# Binder design against a pyridoxamine 5'-phosphate oxidase N-terminal domain-containing protein

The target is a pyridoxamine 5'-phosphate oxidase N-terminal domain-containing protein from Gammaproteobacteria.

Target sequence: MSRDENAAARVRAQEFCAAISTLTLATCNQDSPWAATVFFAADSKFNLYFVSDHRTQHGRDMAANEKVAATINPDCDNWNDVAGLQIRGTVSIVDGVERAKALALYFKKFPQIDALFARPEGEHEETIAARLKAANFYKLKPEMIRVIDNEKGFGYRQEFAP

Starting minibinder: MSDDEIAKAIIKAVLDLTERFDDNDDDIEEVLKKLRTLLRIAKKRLAEAEDEDASDATKRRLRRVVPIVEIFIALFEEELDNDDDDDDQ

Co-folded model of the target and the binder:
């Protein structure tokens, strides 16, 4: 893959991550796959941060098996409009400074979601603290990203390792 | 500068500080010092907006910024405590 093709693929991937609010997370435990939709925010290295409850099926799967996949793509009703990202990587729980980074990325991407982490008018202080303590932040660290974009030509596929 | 612009600038500053720490450009104590300065600014601006009887939207945006900065301070303070404990071993 040429340097120019790699750079173009990275730019397109950044555009998908900025424009699309959710990813579909694929998890697997003992050959039993699962899929779930989560809100996410991305950093410049394509780390994908999302919040989820550890008691969900995908939460339990991630605790047992860090290997995951994801897709980030809009709906479409035309084969020529098929576009998005296919991602393979590993997942971990983040805390400390990396959790602070994830929160900052969320507030930048989802201003309307910040009520979970802000002090709304009239809300009790320990409710905000309890929400912060209960929220698990996960990081999907991508090992490979495939860009699909049929508008650039039917079957257009570009891969890169972030 | 409008209060909405100030709120956005503070959030951007928090993100920039987090990135500088990730890049090893600033140590954790320097980051905390800057975060505490941002908190003072946010609290002062909120108090001014309340005294001026600013719009409900303006006051709400500033009320959101304060706990956001407080959360980041707590997270960086936790990281500082963990580093000190590990280094003592």
């Amino acid at each position: 893959m040429s340097r120019d093709e790699n750079a173009a693929a990275r730019v397109r991937a950044q555009e998908f991550c900025a424009a699309i609010s959710t990813l579909t997370l694929a998890t697997c435990n003992q050959d039993s796959p699962w899929a779930a939709t989560v809100f996410f925010a991305a950093d410049s290295k394509f780390n994908l941060y999302f919040v989820s409850d550890h008691r969900t099926q995908h939460g339990r799967d991630m605790a047992a098996n860090e290997k995951v996949a994801a897709t980030i793509n809009p709906d479409c009703d035309n084969w020529n409009d098929v576009a998005g990202l296919q991602i393979r990587g590993t997942v971990s729980i983040v805390d400390g400074v990396e959790r602070a980074k994830a929160l900052a990325l969320y507030f930048k991407k989802f201003p309307q979601i910040d009520a979970l982490f802000a002090r709304p008018e009239g809300e009790h202080e320990e409710t905000i603290a309890a929400r912060l303590k209960a929220a698990n932040f996960y990081k999907l660290k991508p090992e490979m990203i495939r860009v699909i974009d049929n508008e650039k030509g039917f079957g257009y596929r570009q891969e890169f390792a972030p | 500068m409008s209060d909405d612009e100030i709120a956005k600038a503070i959030i951007k500053a928090v993100l920039d500080l987090t990135e500088r720490f990730d890049d090893n450009d600033d140590d954790i104590e320097e980051v905390l010092k800057k975060l505490r300065t941002l908190l003072r600014i946010a609290k002062k601006r909120l108090a001014e907006a309340e005294d001026e009887d600013a719009s409900d939207a303006t006051k709400r945006r500033l009320r959101r910024v304060v706990p956001i900065v407080e959360i980041f301070i707590a997270l960086f303070e936790e990281e500082l405590d963990n580093d000190d404990d590990d280094d003592d071993q």

All structures here are predicted, and each effect comes from comparing computed interfaces, with nothing measured in the laboratory.

## Helix 3 and the flank of helix 1

Q: What does R63L, in the binder's helix 3, do to the starting design?

A: The variant scores about level with its parent, the starting design. Neither arginine nor leucine makes a lasting target contact here. Elsewhere, binder T18 meets target A104, binder E19 forms a salt bridge with target K108, and binder I71 reaches target A129, all without a net benefit.

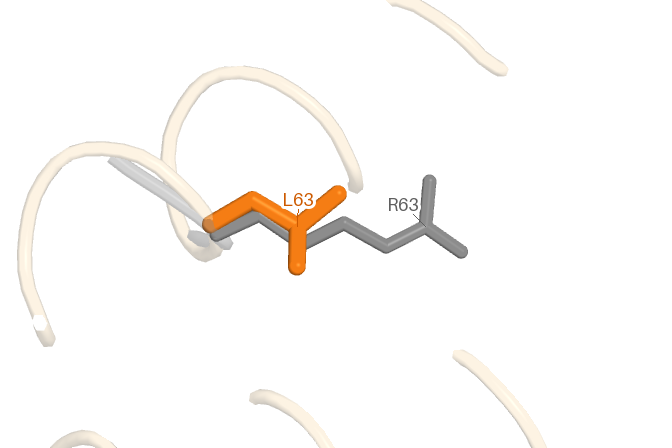
R63L, with the old binder laid onto the new pose, the old side chain gray and the new one orange; target residues, blue in the close-ups, are too distant to be drawn here. Dashes in these pictures mark polar contacts in a single prediction; the description keeps to bonds found in a majority of the models.

Q: How does F21Y, in helix 1, compare?

A: Predicted binding is essentially unchanged. Both rings lie against target V97, although the binder shifts and its I71 meets target A129. The added hydroxyl seems tolerated without being useful, and F21 stays.

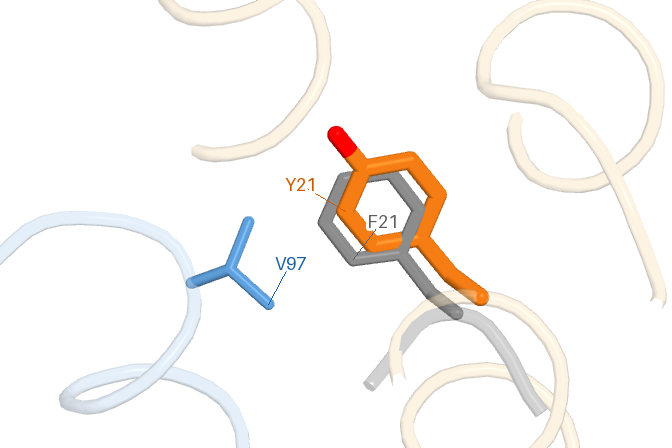
F21Y beside target V97.

Q: What follows from P67Y in helix 3?

A: The calculation has no clear preference. The proline only grazes target A118, and the tyrosine variant cannot be placed reliably on the target. The tie therefore says little about what a ring would do here, and P67 is retained.

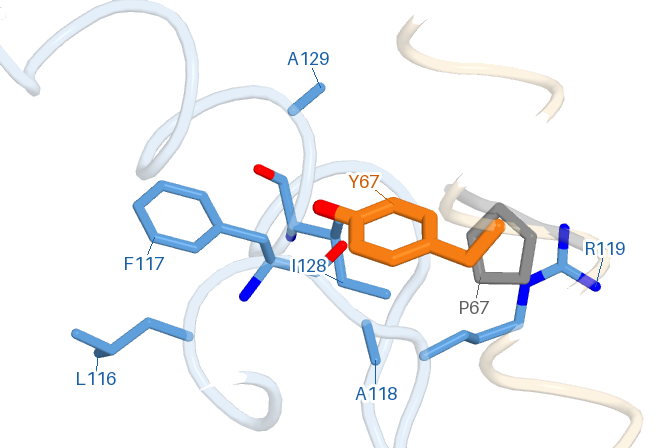
P67Y, with the variant laid onto the earlier design's pose, near target L116, F117, A118, R119, I128 and A129.

Q: How does F76I, farther along helix 3, fare?

A: It scores below the parent. F76 rests against target V97, whereas the isoleucine variant has no dependable binding arrangement. Isoleucine is also hydrophobic, so the reach or flat shape of the ring may be what matters. F76 stays.

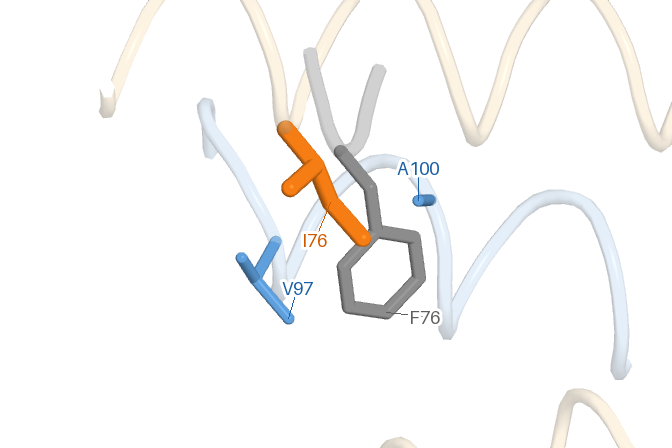
F76I with target V97 and A100.

Q: What is the effect of I68F in helix 3?

A: Predicted affinity holds about steady. Phenylalanine keeps the isoleucine's contact with target F107, but the binder settles differently. Its L15 reaches target F107, its T18 moves from target K101 to A104, and its E19 pairs with target K108. The site appears to accept a larger nonpolar group without rewarding it, and I68 remains.

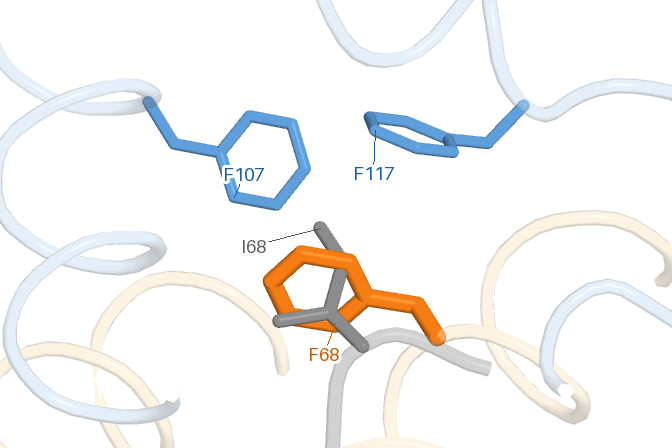
I68F with target F107 and F117.

Q: What does R63Q do?

A: This variant ranks alongside the parent. Glutamine, like arginine and leucine, has no persistent partner on the target, and a new contact between binder F72 and target F107 brings no clear gain. Position 63 seems to matter little to the interface, and the parent is kept.

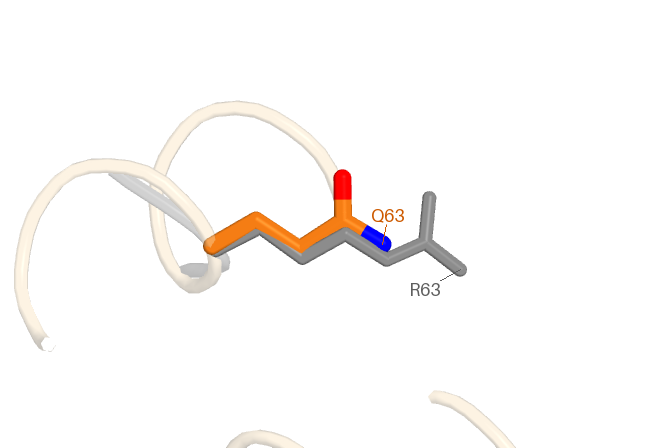
R63Q, with the old binder laid onto the new pose and no target residue near enough to draw.

## The surface around target A104 and F107

Q: How does the calculation treat L15E in helix 1?

A: The change is disfavored. L15 sits against target A104, and with glutamate the modelled placement becomes uncertain. A likely reason is that a carboxylate is costly to strip of water against a methyl group, even with target K108 nearby. The change is dropped.

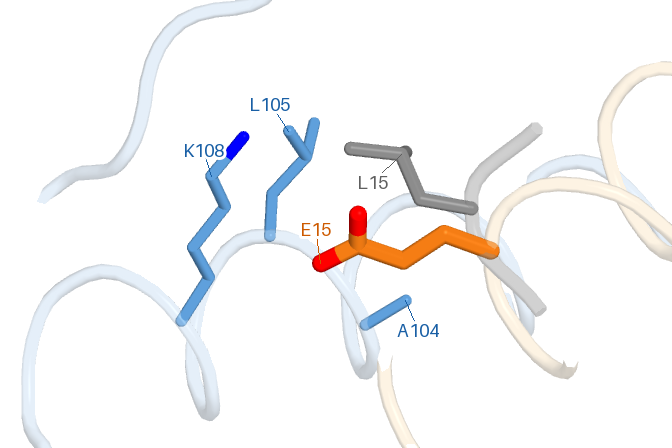
L15E with target A104, L105 and K108.

Q: What happens with I68Y?

A: Predicted binding is weaker. The parent's I68 touches target F107, while the tyrosine variant yields no trustworthy complex. Phenylalanine was tolerated here, so ring size alone is an unlikely cause. The hydroxyl may be poorly accommodated in these nonpolar surroundings, and I68 is kept.

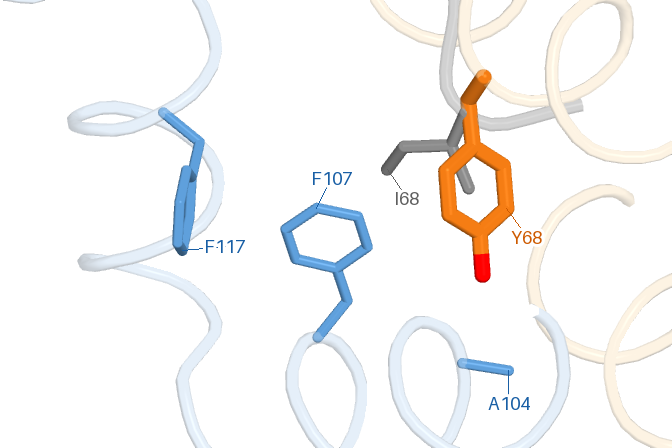
I68Y with target A104, F107 and F117.

Q: What comes of L15I?

A: Predicted affinity increases greatly, and this variant becomes the parent. Leucine touched target A104, and isoleucine extends that contact to F107 and K108. The two side chains are isomers, which points to shape: branching next to the backbone may fit this surface more closely.

Binder T18, E19 and I71 also gain contacts with target A104, K108 and A129, respectively. The same contacts appeared with R63L to no advantage, so they are unlikely to explain the gain by themselves.

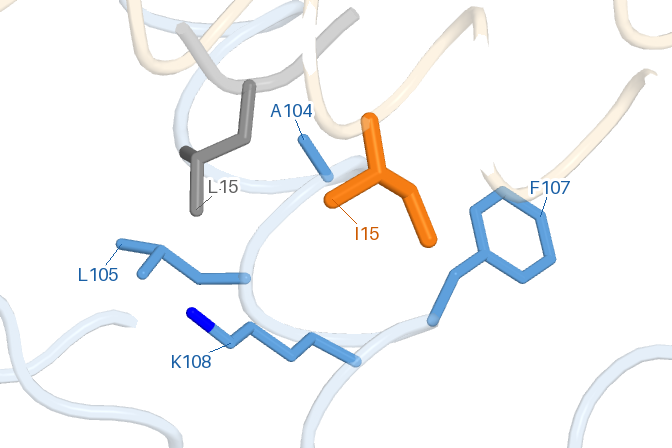
L15I with target A104, L105, F107 and K108.

## Charged positions on helices 3 and 1

Q: What does R64K, in helix 3, do to the parent carrying I15?

A: The two score about the same. In this parent, R64 only brushes target D114, A118, E125 and I128, and lysine makes just a glancing contact with target R119. The swap preserves the charge at a loosely engaged position, which may explain the tie. R64 stays.

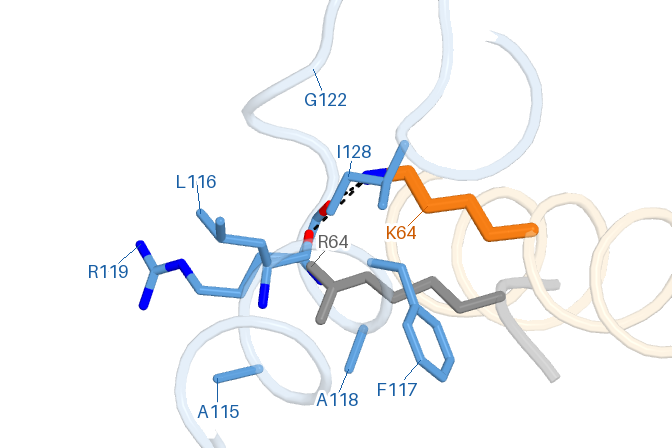
R64K with target A115, L116, F117, A118, R119, G122 and I128.

Q: How does E19L, in helix 1, compare?

A: It is favored by the calculation and is carried forward. E19 lay against target K108 and formed a salt bridge with it, whereas leucine lies against target A104 and L105. Exposed ion pairs often contribute little because water competes for both charges, so covering nonpolar surface may be worth more here. Binder R64 also gains a salt bridge with target E123, while binder T18 loses touch with target K101.

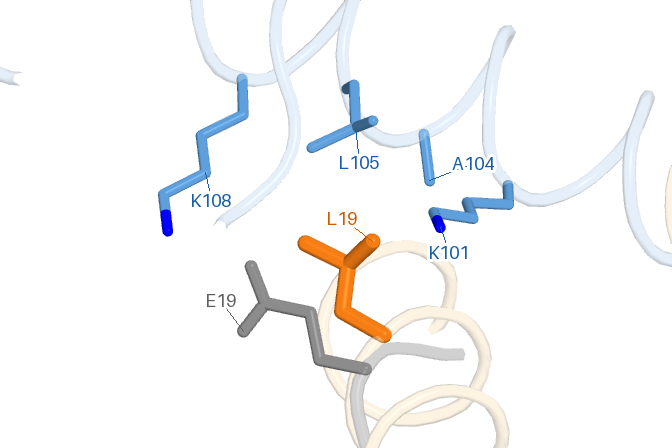
E19L with target K101, A104, L105 and K108.

Q: What does R64K do in the parent carrying L15I/E19L?

A: Predicted binding hardly moves. Arginine now pairs with target E123, while lysine pairs with target D114 and lies along E125 and I128. With several acidic residues in reach, one salt bridge can apparently replace another. The parent keeps R64.

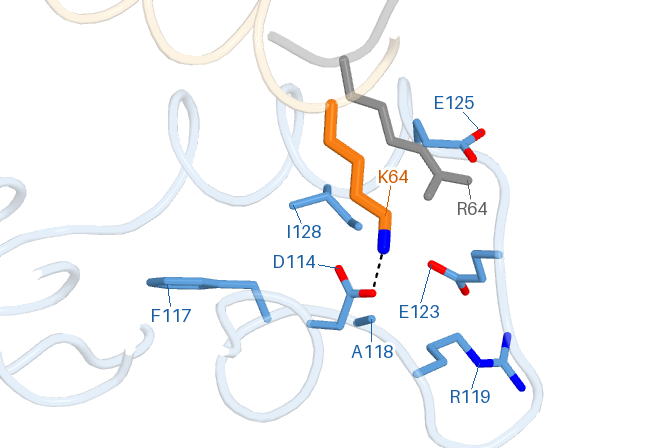
R64K with target D114, F117, A118, R119, E123, E125 and I128.

## The patches around target A100 and F107

Q: What is the result of L75F in helix 3?

A: Predicted binding is stronger, and F75 joins the parent. Leucine touched target G96, R99 and A100. Phenylalanine keeps R99 and A100, leaves G96 and reaches target F137, so the larger ring plausibly fills space that leucine left open.

Other contacts adjust too. Binder R61 pairs with target D114, binder E78 meets target G96, and binder R64 gives up its salt bridge with target E123 while settling against A118. Binder I15 loses contact with target K108.

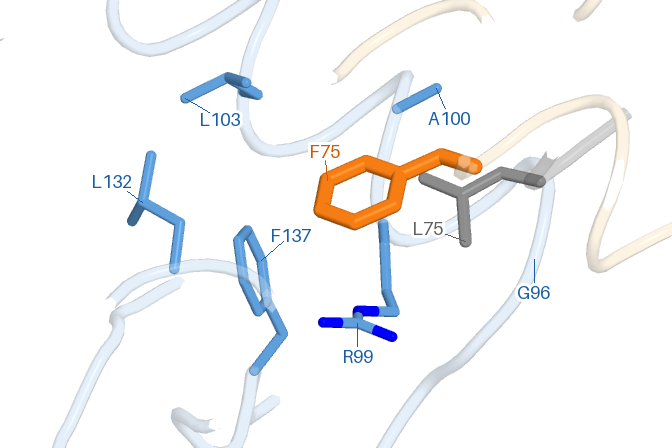
L75F with target G96, R99, A100, L103, L132 and F137.

Q: How does I15V fare in the parent carrying L15I/E19L/L75F?

A: The calculation rates them about equally. I15 here touches target F107, and the smaller valine touches both A104 and F107. Binder I11 also reaches target F107, while binder R64 leaves target A118. Valine shares isoleucine's branching next to the backbone, consistent with shape mattering more than length. I15 is retained.

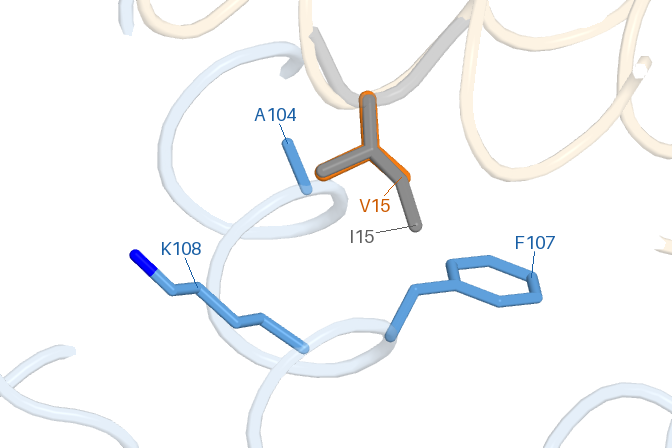
I15V with target A104, F107 and K108.

Q: And I15T?

A: Predicted affinity is about the same. Like valine, threonine adds target A104 to the F107 contact, and binder I11 now meets target F107 and D114. Threonine has the same branched shape, so this position seems to tolerate a small polar group on that frame, although charged glutamate was disfavored in the starting design. I15 stays.

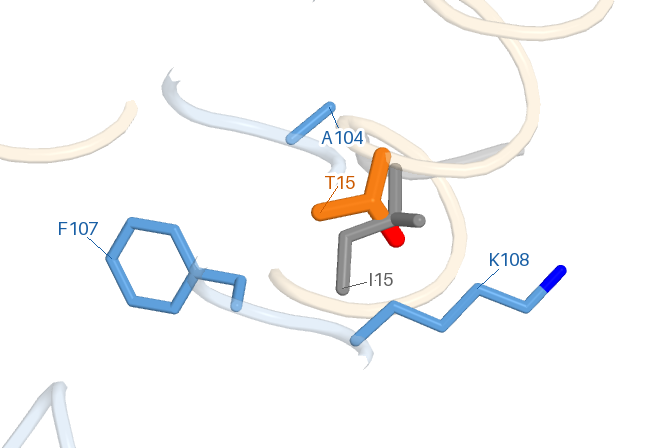
I15T with target A104, F107 and K108.

Q: What does E79Q, late in helix 3, do?

A: It scores neither clearly above nor below the parent. Both side chains lie against target G96 and V97 and hydrogen-bond to the V97 backbone. Glutamine removes a like-charge approach to target D95, and binder E78 also moves away from that aspartate. The repulsion may cost little at this edge, and E79 is kept.

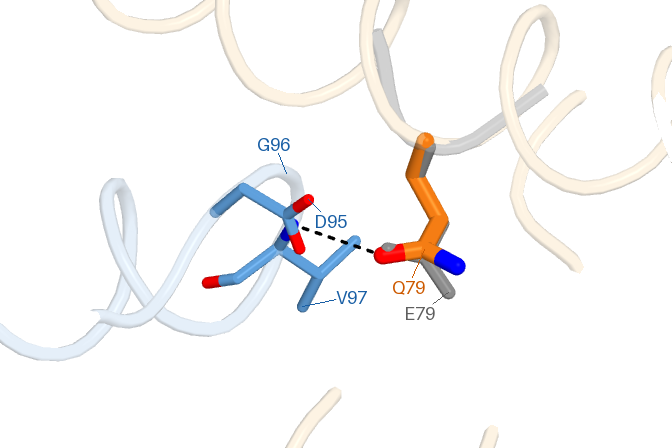
E79Q with target D95, G96 and V97.

## What this target wants from a binder

The best design carries L15I/E19L/L75F and scores far above the starting design, with a confidently predicted interface.

Final sequence: MSDDEIAKAIIKAVIDLTLRFDDNDDDIEEVLKKLRTLLRIAKKRLAEAEDEDASDATKRRLRRVVPIVEIFIAFFEEELDNDDDDDDQ

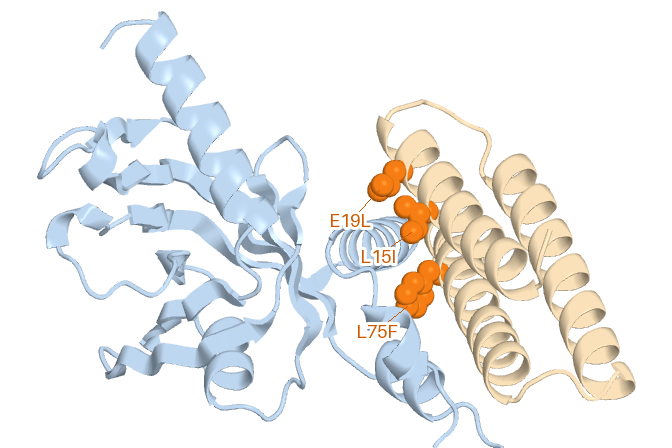
The final complex, with the target pale blue, the binder pale orange and the side chains that differ from the start as orange spheres.

The predictions favor nonpolar side chains from binder helices 1 and 3 covering target V97, A100, L103, A104, L105 and F107. On helix 1, they favor a residue branched next to the backbone at position 15, against target F107. Isoleucine gives the largest gain, and valine or threonine later matches it. At position 19, leucine against target A104 and L105 is preferred to a salt-bridging glutamate, while position 21 accepts phenylalanine or tyrosine over target V97.

On helix 3, the predictions favor phenylalanine at position 75, reaching target F137, and at position 76, over target V97 and A100. Position 68 suits isoleucine or phenylalanine against target F107. Binder I71 and F72 also lie in this nonpolar core, though neither was varied.

Salt bridges border the core, joining binder D22, R61 and E78 to target K101, D114 and R99, respectively, but their worth is untested. The changes tried at binder positions 63, 64 and 79 make little predicted difference. The choices to avoid, according to the calculation, are glutamate at position 15, tyrosine at 68 and isoleucine in place of the ring at 76.